The target was the DUF2694 domain-containing protein from Mycobacteriaceae.

Target sequence: MTEQSFTAATPDNTIFVRVAVAGHTLGVQIEPAAMKRPAAEIARGIMACNDVAYLKGQLVIRAELEGRSIPVDDMPTEQDLADAERRLAEL

Starting minibinder sequence: MDEEKLEQLEDLVDKLVEIVQRLIELYLEYLKKNKVSPEEREKGFKRFFGMIYAIIRAFIKIPLFSL

Backbone model:
């Protein structure tokens, strides 16, 4: 059975993060251009990408559970993803 | 030649340490801002340290497997 994963990248496409639908980080890629930036900027980029990729997977699981009439009150929402995508886009 | 390669590795390690330090600071701020249950906190720790491990792997691949 093939596991689904999700990615996100910084607007300049120099930092990429992939997260499994199950929630664990599968990979981080940092292009040489990003390595020239202050560490705080790189860290914010990695975290923002990881948040977005993680939330994409959580929304897939949420939709699957809703389709099975399982309560999802404690799970991330579309608004949470939109907020994370906005933070990523502002980098 | 060997000195140049060693210096590049030292710079890469220094950068990795700085990035990890900033990530830890971001995560601690998240924990202070969000009152998570002990169960959610444990799951969050596992995800966070898994991300750190993936970053370390990315840095190792850059200098050691470029040949």
């Amino acid at each position: 059975m093939t596991e689904q994963s999700f990615t996100a990248a910084t607007p300049d496409n120099t930092i990429f993060v992939r997260v499994a639908v199950a929630g664990h980080t599968l990979g981080v890629q940092i292009e040489p251009a990003a390595m020239k930036r202050p560490a705080a900027e790189i860290a914010r980029g990695i975290m923002a990408c990881n948040d977005v990729a993680y939330l994409k997977g959580q929304l897939v699981i949420r939709a699957e559970l809703e389709g099975r009439s399982i309560p999802v009150d404690d799970m991330p929402t579309e608004q949470d993803l939109a907020d994370a995508e906005r933070r990523l886009a502002e980098l | 030649m060997d000195e140049e390669k060693l210096e590049q590795l030292e710079d890469l390690v220094d950068k990795l340490v700085e990035i990890v330090q900033r990530l830890i600071e971001l995560y601690l701020e998240y924990l202070k801002k969000n009152k998570v249950s002990p169960e959610e906190r444990e799951k969050g720790f596992k995800r966070f340290f898994g991300m750190i491990y993936a970053i370390i792997r990315a840095f190792i691949k850059i200098p050691l497997f470029s040949l």

All structures described here, and all gains, losses and ties, were computed rather than measured.

## Design 1: Ile62 to His

Our calculations indicated that substituting the binder's Ile62 with His favored complex formation. Neither side chain at this loop position made steady contact with the target, and binder Ile19 lost its packing against target Ala43, so the contacts did not explain the gain. This design became the baseline.

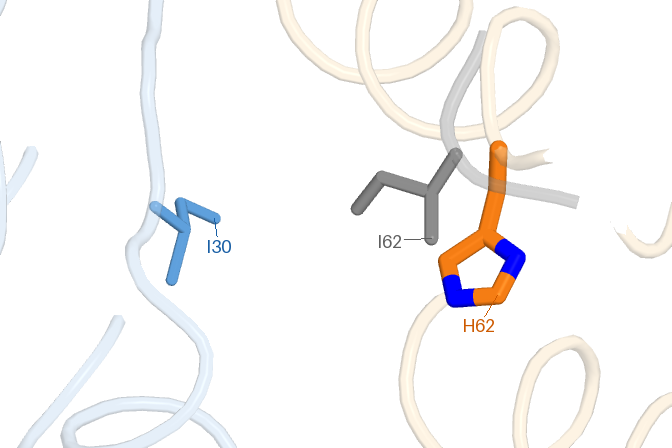
Ile62 to His near target Ile30, with the old side chain in gray, the new one in orange and target residues in blue. In every panel, a dashed line is a polar contact in that particular model; the discussion ignores those that don't recur across predictions.

## Design 2: Met51 to Leu

Met51 to Leu, in the binder's second helix, was predicted to bind about as strongly as the baseline. Methionine had packed against target Ile46, Met47 and Asn50, and leucine kept all but Met47. A similarly sized hydrophobic group apparently sufficed, but Met51 was retained.

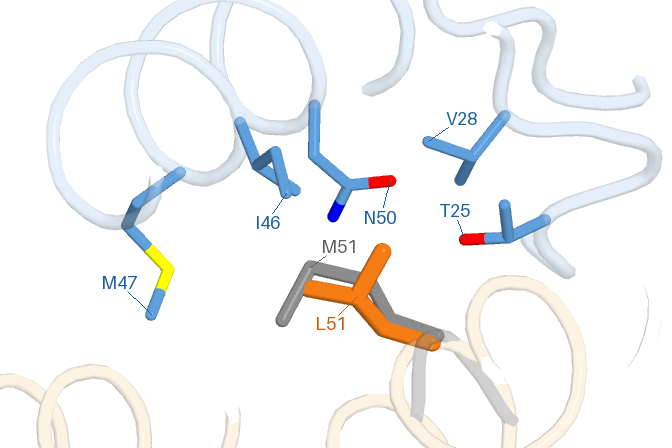
Met51 to Leu, with target Ile46, Met47 and Asn50.

## Design 3: Ile19 to Asp

The computed outcome of Ile19 to Asp, in the binder's first helix, was a large loss. Isoleucine had rested on target Ala39 and Ile42, whereas the variant could not be docked reliably. Stripping water from a carboxylate to place it against this nonpolar surface was probably too costly.

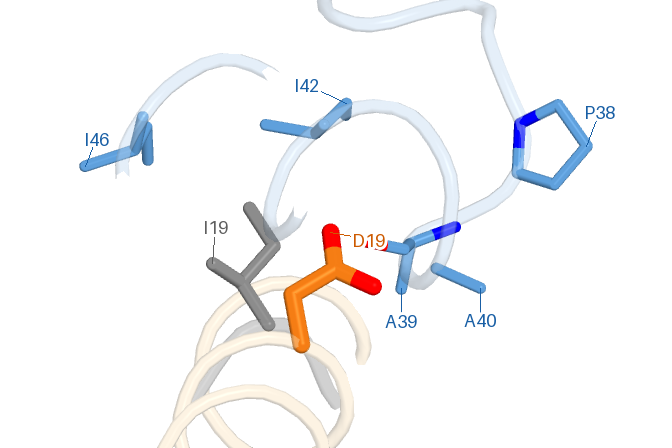
Ile19 to Asp, overlaid on the earlier design's pose, with target Ala39 and Ile42.

## Design 4: Lys15 to Glu

Calculations indicated that Lys15 to Glu, in the first helix, strongly disfavored complex formation. Lysine had packed against target Met35 and hydrogen-bonded to the backbone of Met35 and Arg37. Glutamate kept only the packing, and its negative charge likely clashed with the backbone carbonyl oxygens that had suited lysine.

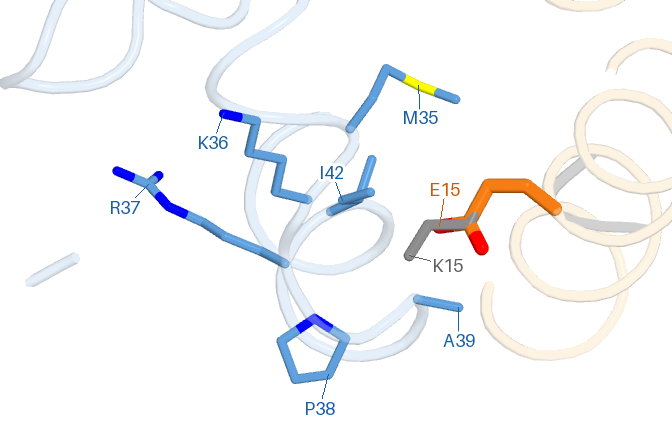
Lys15 to Glu, with target Met35 and Arg37.

## Design 5: Leu23 to Phe

With Leu23 to Phe, in the first helix, predicted binding was weaker than the baseline's. The ring kept leucine's contacts with target Ala43 and Met47 and added Ile46, while binder Arg47 gained a hydrogen bond to target Asn50. However, binder Phe48, Met51 and Ile55 lost contact with target Met47, Ile46 and Val28, respectively. The rigid ring seemed to disturb the packing around it.

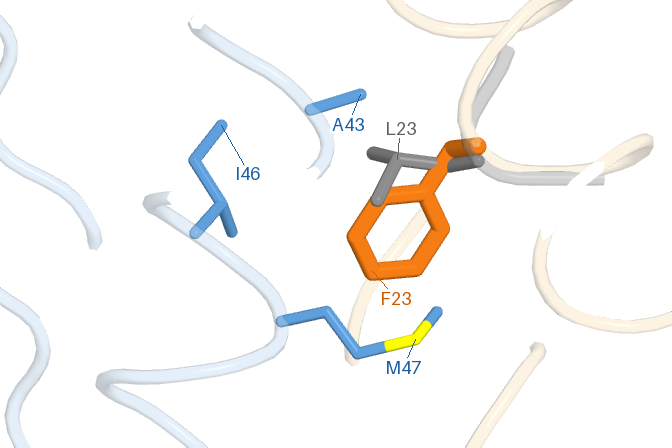
Leu23 to Phe, with target Ala43, Ile46 and Met47.

## Design 6: Ala54 to Leu

The modeled outcome of Ala54 to Leu, in the second helix, was essentially no change. Leucine extended alanine's contact with target Thr25 to Leu26 on the adjoining strand, and binder Leu23 reached target Ile46. Binder Met51 and Phe59, however, lost target Met47 and Ile30, respectively. These changes may have canceled out, and Ala54 stayed.

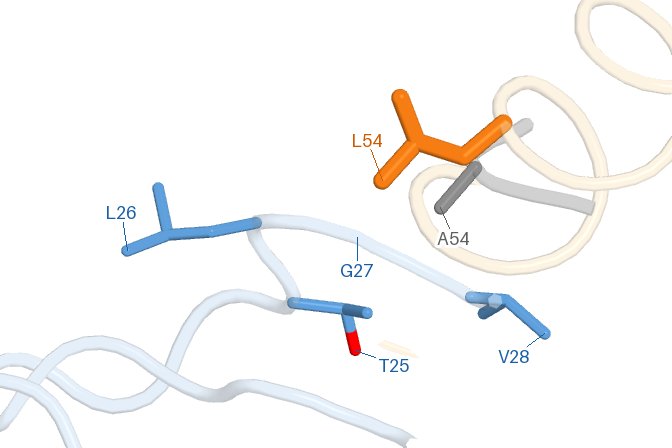
Ala54 to Leu, with target Thr25 and Leu26.

## Design 7: Glu18 to Gln

Our calculations found Glu18 to Gln roughly neutral toward complex formation. Both side chains only grazed target Ala39 from the first helix, so the charge here appeared to matter little. The baseline kept Glu18.

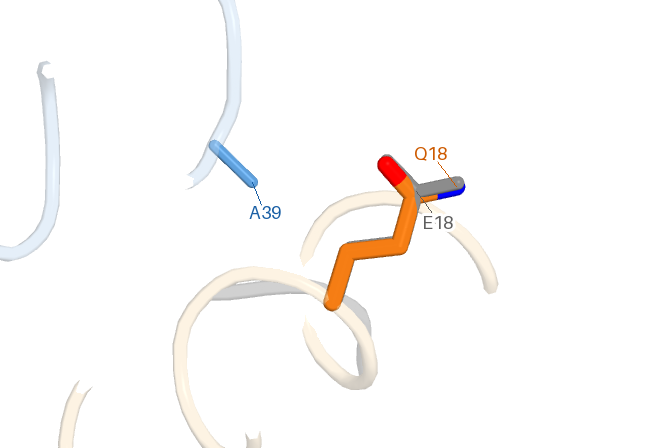
Glu18 to Gln, with target Ala39.

## Design 8: Lys15 to Trp

Lys15 to Trp gave a design expected to bind far more weakly than the baseline. Tryptophan packed against target Ile30, Met35 and Ile42 but lacked lysine's backbone hydrogen bonds. Although binder Leu23 gained target Ile46, binder Phe59 lost both Ile30 and Met35. The bulky indole had probably displaced Phe59 from a patch that it already covered.

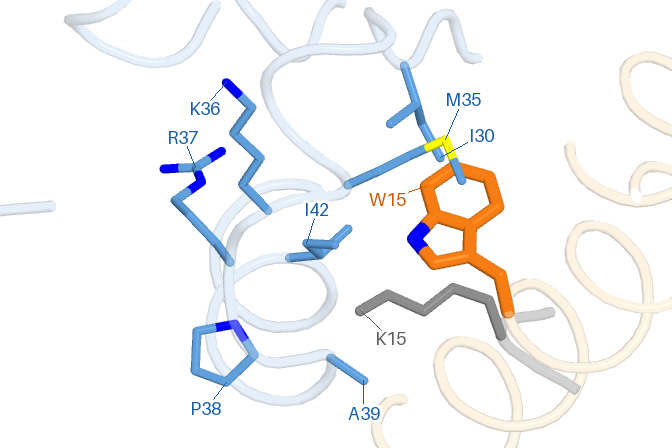
Lys15 to Trp, with target Ile30, Met35 and Ile42.

## Design 9: Ala54 to Gly

For Ala54 to Gly, the predicted result was a loss of engagement. Glycine gave up the packing on target Thr25 and merely brushed Val28. Binder Arg47 gained hydrogen bonds to target Asn50 and the Thr25 backbone, plus a salt bridge to Asp51, but binder Leu23, Phe48 and Ile55 each lost a hydrophobic contact. The polar gains apparently could not offset poorer packing, and glycine may also have loosened the helix.

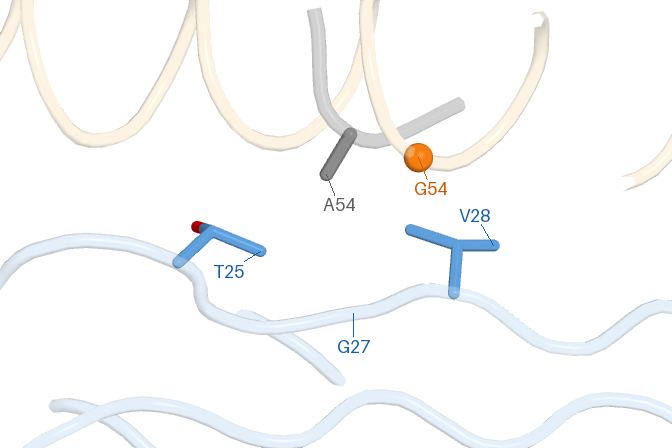
Ala54 to Gly, with target Thr25 and Val28.

## Design 10: Ala54 to Ile

Calculations indicated that Ala54 to Ile favored complex formation. Where alanine had touched only target Thr25, isoleucine lay across Thr25, Leu26 and Gly27. Binder Leu23 also gained target Ile46, while binder Met51 lost target Met47. Since leucine had brought no benefit, shape probably mattered: isoleucine branches close to the backbone, which may have suited the space over Gly27. This design became the baseline, carrying His62 and Ile54.

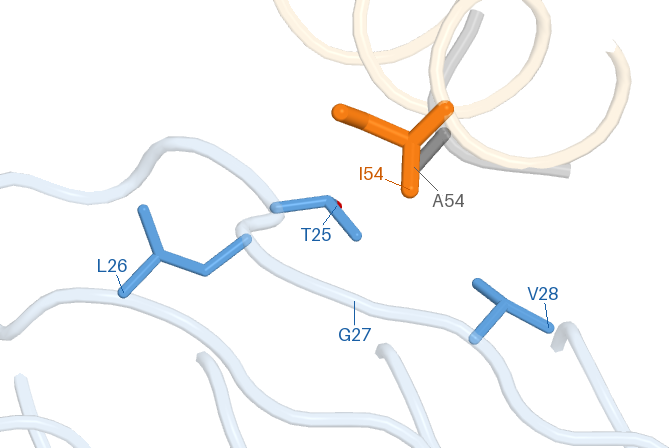
Ala54 to Ile, with target Thr25, Leu26 and Gly27.

## Design 11: Leu23 to Met

The Leu23 to Met design was predicted to bind about as well as the baseline. Both residues packed against target Ala43, Ile46 and Met47. Unlike an aromatic ring, the flexible methionine chain seemed to fit without disturbing its neighbors. Leu23 was retained.

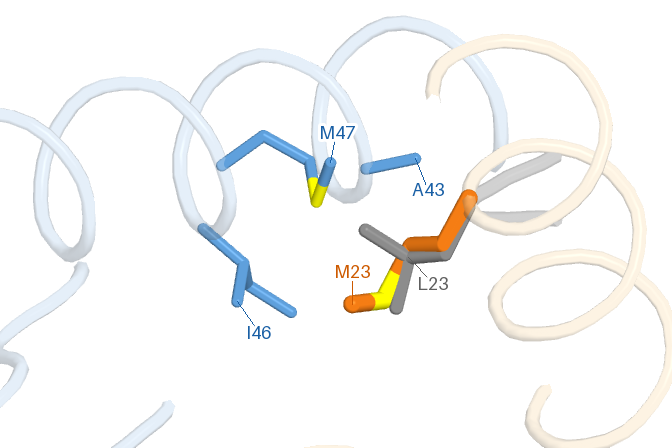
Leu23 to Met, with target Ala43, Ile46 and Met47.

## Design 12: Tyr53 to Lys

The computed effect of Tyr53 to Lys, in the second helix, was negligible. Neither residue touched the target consistently, which probably explained the tolerance. A new contact between binder Arg47 and target Gly23 brought no evident benefit, and Tyr53 stayed.

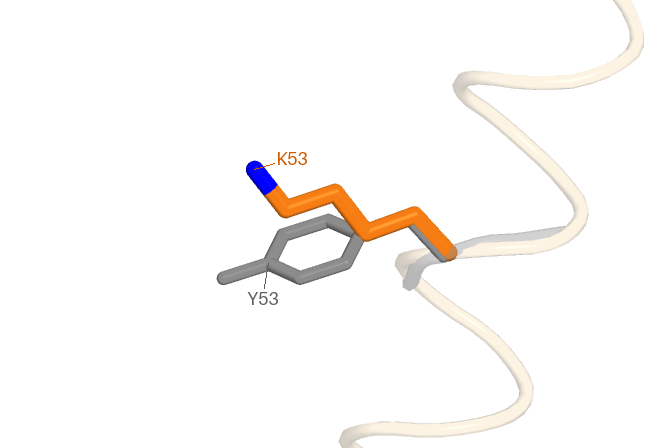
Tyr53 to Lys, with no target residue close enough to be drawn.

## Design 13: Lys15 to Glu

In the baseline containing Ile54, calculations indicated that Lys15 to Glu again strongly disfavored complex formation. Glutamate still packed against target Met35 but could not donate hydrogen bonds to the Met35 and Arg37 backbone. Better packing elsewhere evidently did not compensate for an acidic group here.

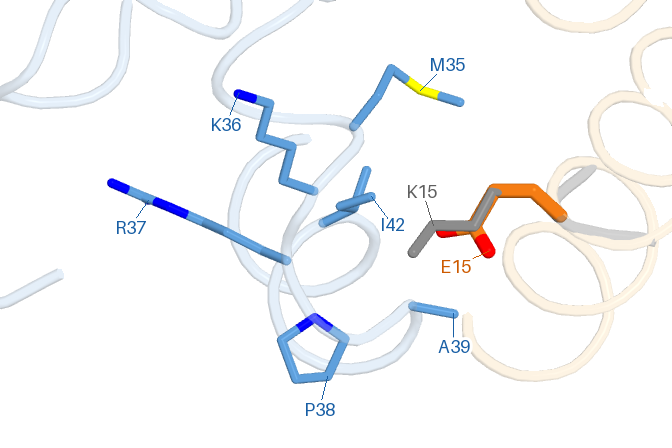
Lys15 to Glu, with target Met35 and Arg37.

## Design 14: Arg22 to Glu

Arg22 to Glu, in the first helix, left predicted binding close to that of the baseline. Both residues packed against target Ala39 and Ala40, and binder Arg47 picked up target Gly23. Tolerance of the charge reversal suggested that the contact relied on the side chain's methylene groups rather than its tip. Arg22 was kept.

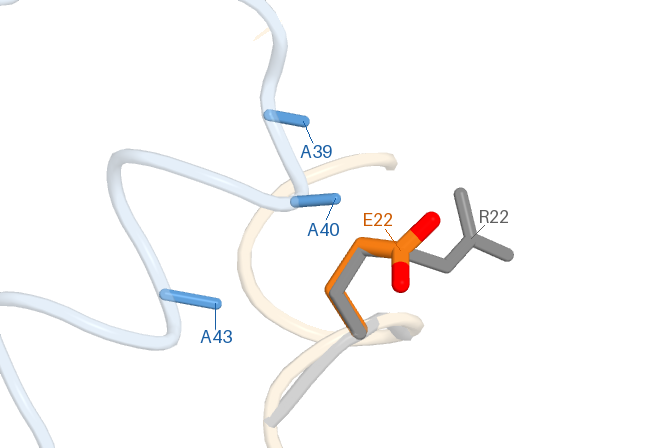
Arg22 to Glu, with target Ala39 and Ala40.

## Design 15: Met51 to Ala

The modeled outcome of Met51 to Ala was a large loss. In the baseline, methionine spanned target Thr25, Ile46 and Asn50, but with alanine no dependable binding arrangement emerged. Because leucine had been tolerated, the likely cause was a gap left by the missing hydrophobic bulk.

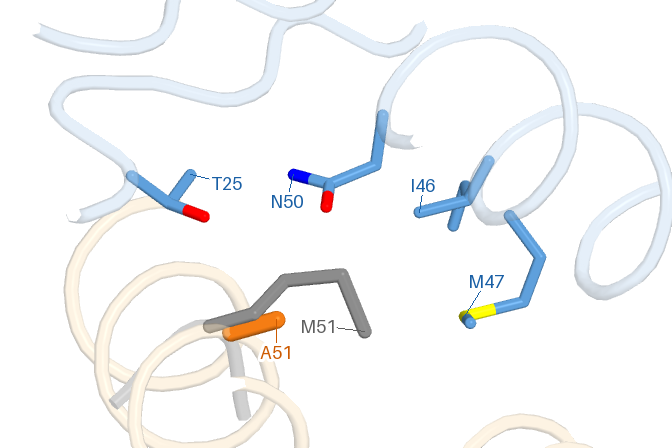
Met51 to Ala, with target Thr25, Ile46 and Asn50.

## Design 16: Leu23 to Tyr

Our calculations indicated that Leu23 to Tyr strongly disfavored complex formation. Tyrosine kept target Ile46 and Met47 but lost Ala43. Binder Met51 gained target Val28, while binder Phe48, Ile54 and Ile55 lost target Met47, Leu26 and Val28, respectively. Like phenylalanine, the ring probably crowded the interface, and its hydroxyl may have added a penalty in these nonpolar surroundings.

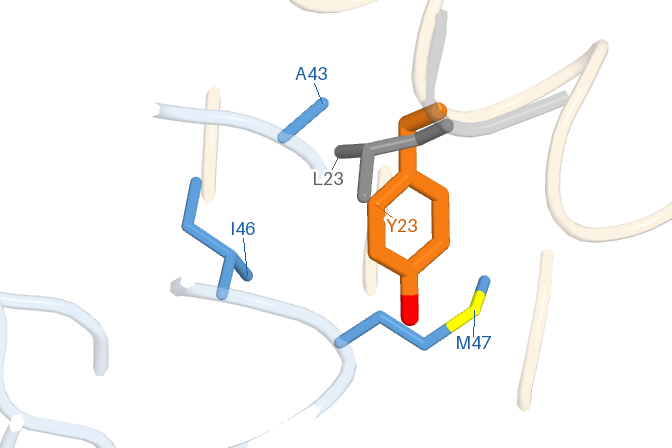
Leu23 to Tyr, with target Ala43, Ile46 and Met47.

## Design 17: Lys15 to Leu

Lys15 to Leu was predicted to bind about as strongly as the baseline. Leucine gave up both backbone hydrogen bonds but packed against target Met35 and Ala39. Modest hydrophobic packing could apparently replace those bonds, suggesting that glutamate and tryptophan had suffered mainly from charge and bulk, respectively. Lys15 was retained.

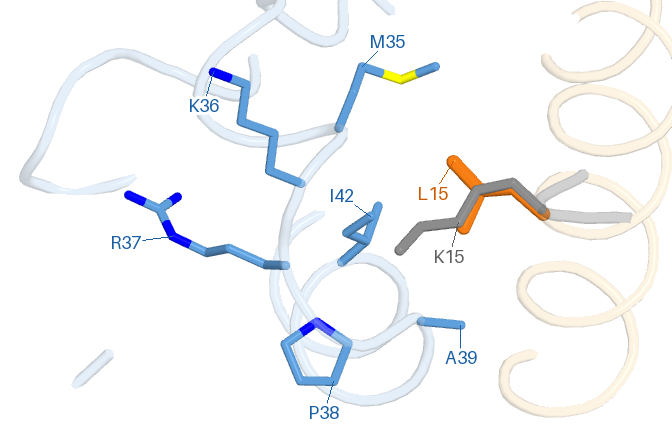
Lys15 to Leu, with target Met35, Arg37 and Ala39.

## The final design

Design 10, combining Ile62 to His with Ala54 to Ile, was the best overall. Its computed binding was far better than that of the starting design, and its interface was modeled with confidence.

Final sequence: MDEEKLEQLEDLVDKLVEIVQRLIELYLEYLKKNKVSPEEREKGFKRFFGMIYIIIRAFIKHPLFSL

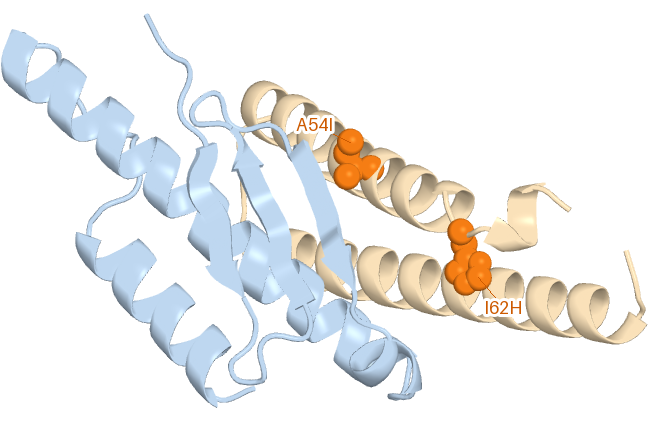
The final complex, with the target in pale blue, the binder in pale orange and the substituted side chains as orange spheres.

The predictions favored two binder helices presenting closely fitted, mostly aliphatic side chains to the target helix from Ala39 to Asn50 and the stretch from Thr25 to Ile30. Binder positions 19, 23 and 51 appeared central, with Ile preferred at 19, Leu or Met at 23, and Met or Leu at 51. Ile was the best residue tried at 54, over target Gly27. Position 15 accepted either Lys, bonding to the target backbone, or Leu, packing beside Met35. Binder Leu26, Arg47, Phe48, Ile55 and Phe59 completed the interface but were never substituted. Positions 18, 22 and 53 tolerated changes of charge, and His was favored at 62 for no clear structural reason.

The predictions argued against acidic residues at 15 and 19, Trp at 15, aromatic rings at 23, and shrinking 51 to Ala or 54 to Gly. New contacts tended not to help when they came at the expense of the surrounding hydrophobic packing.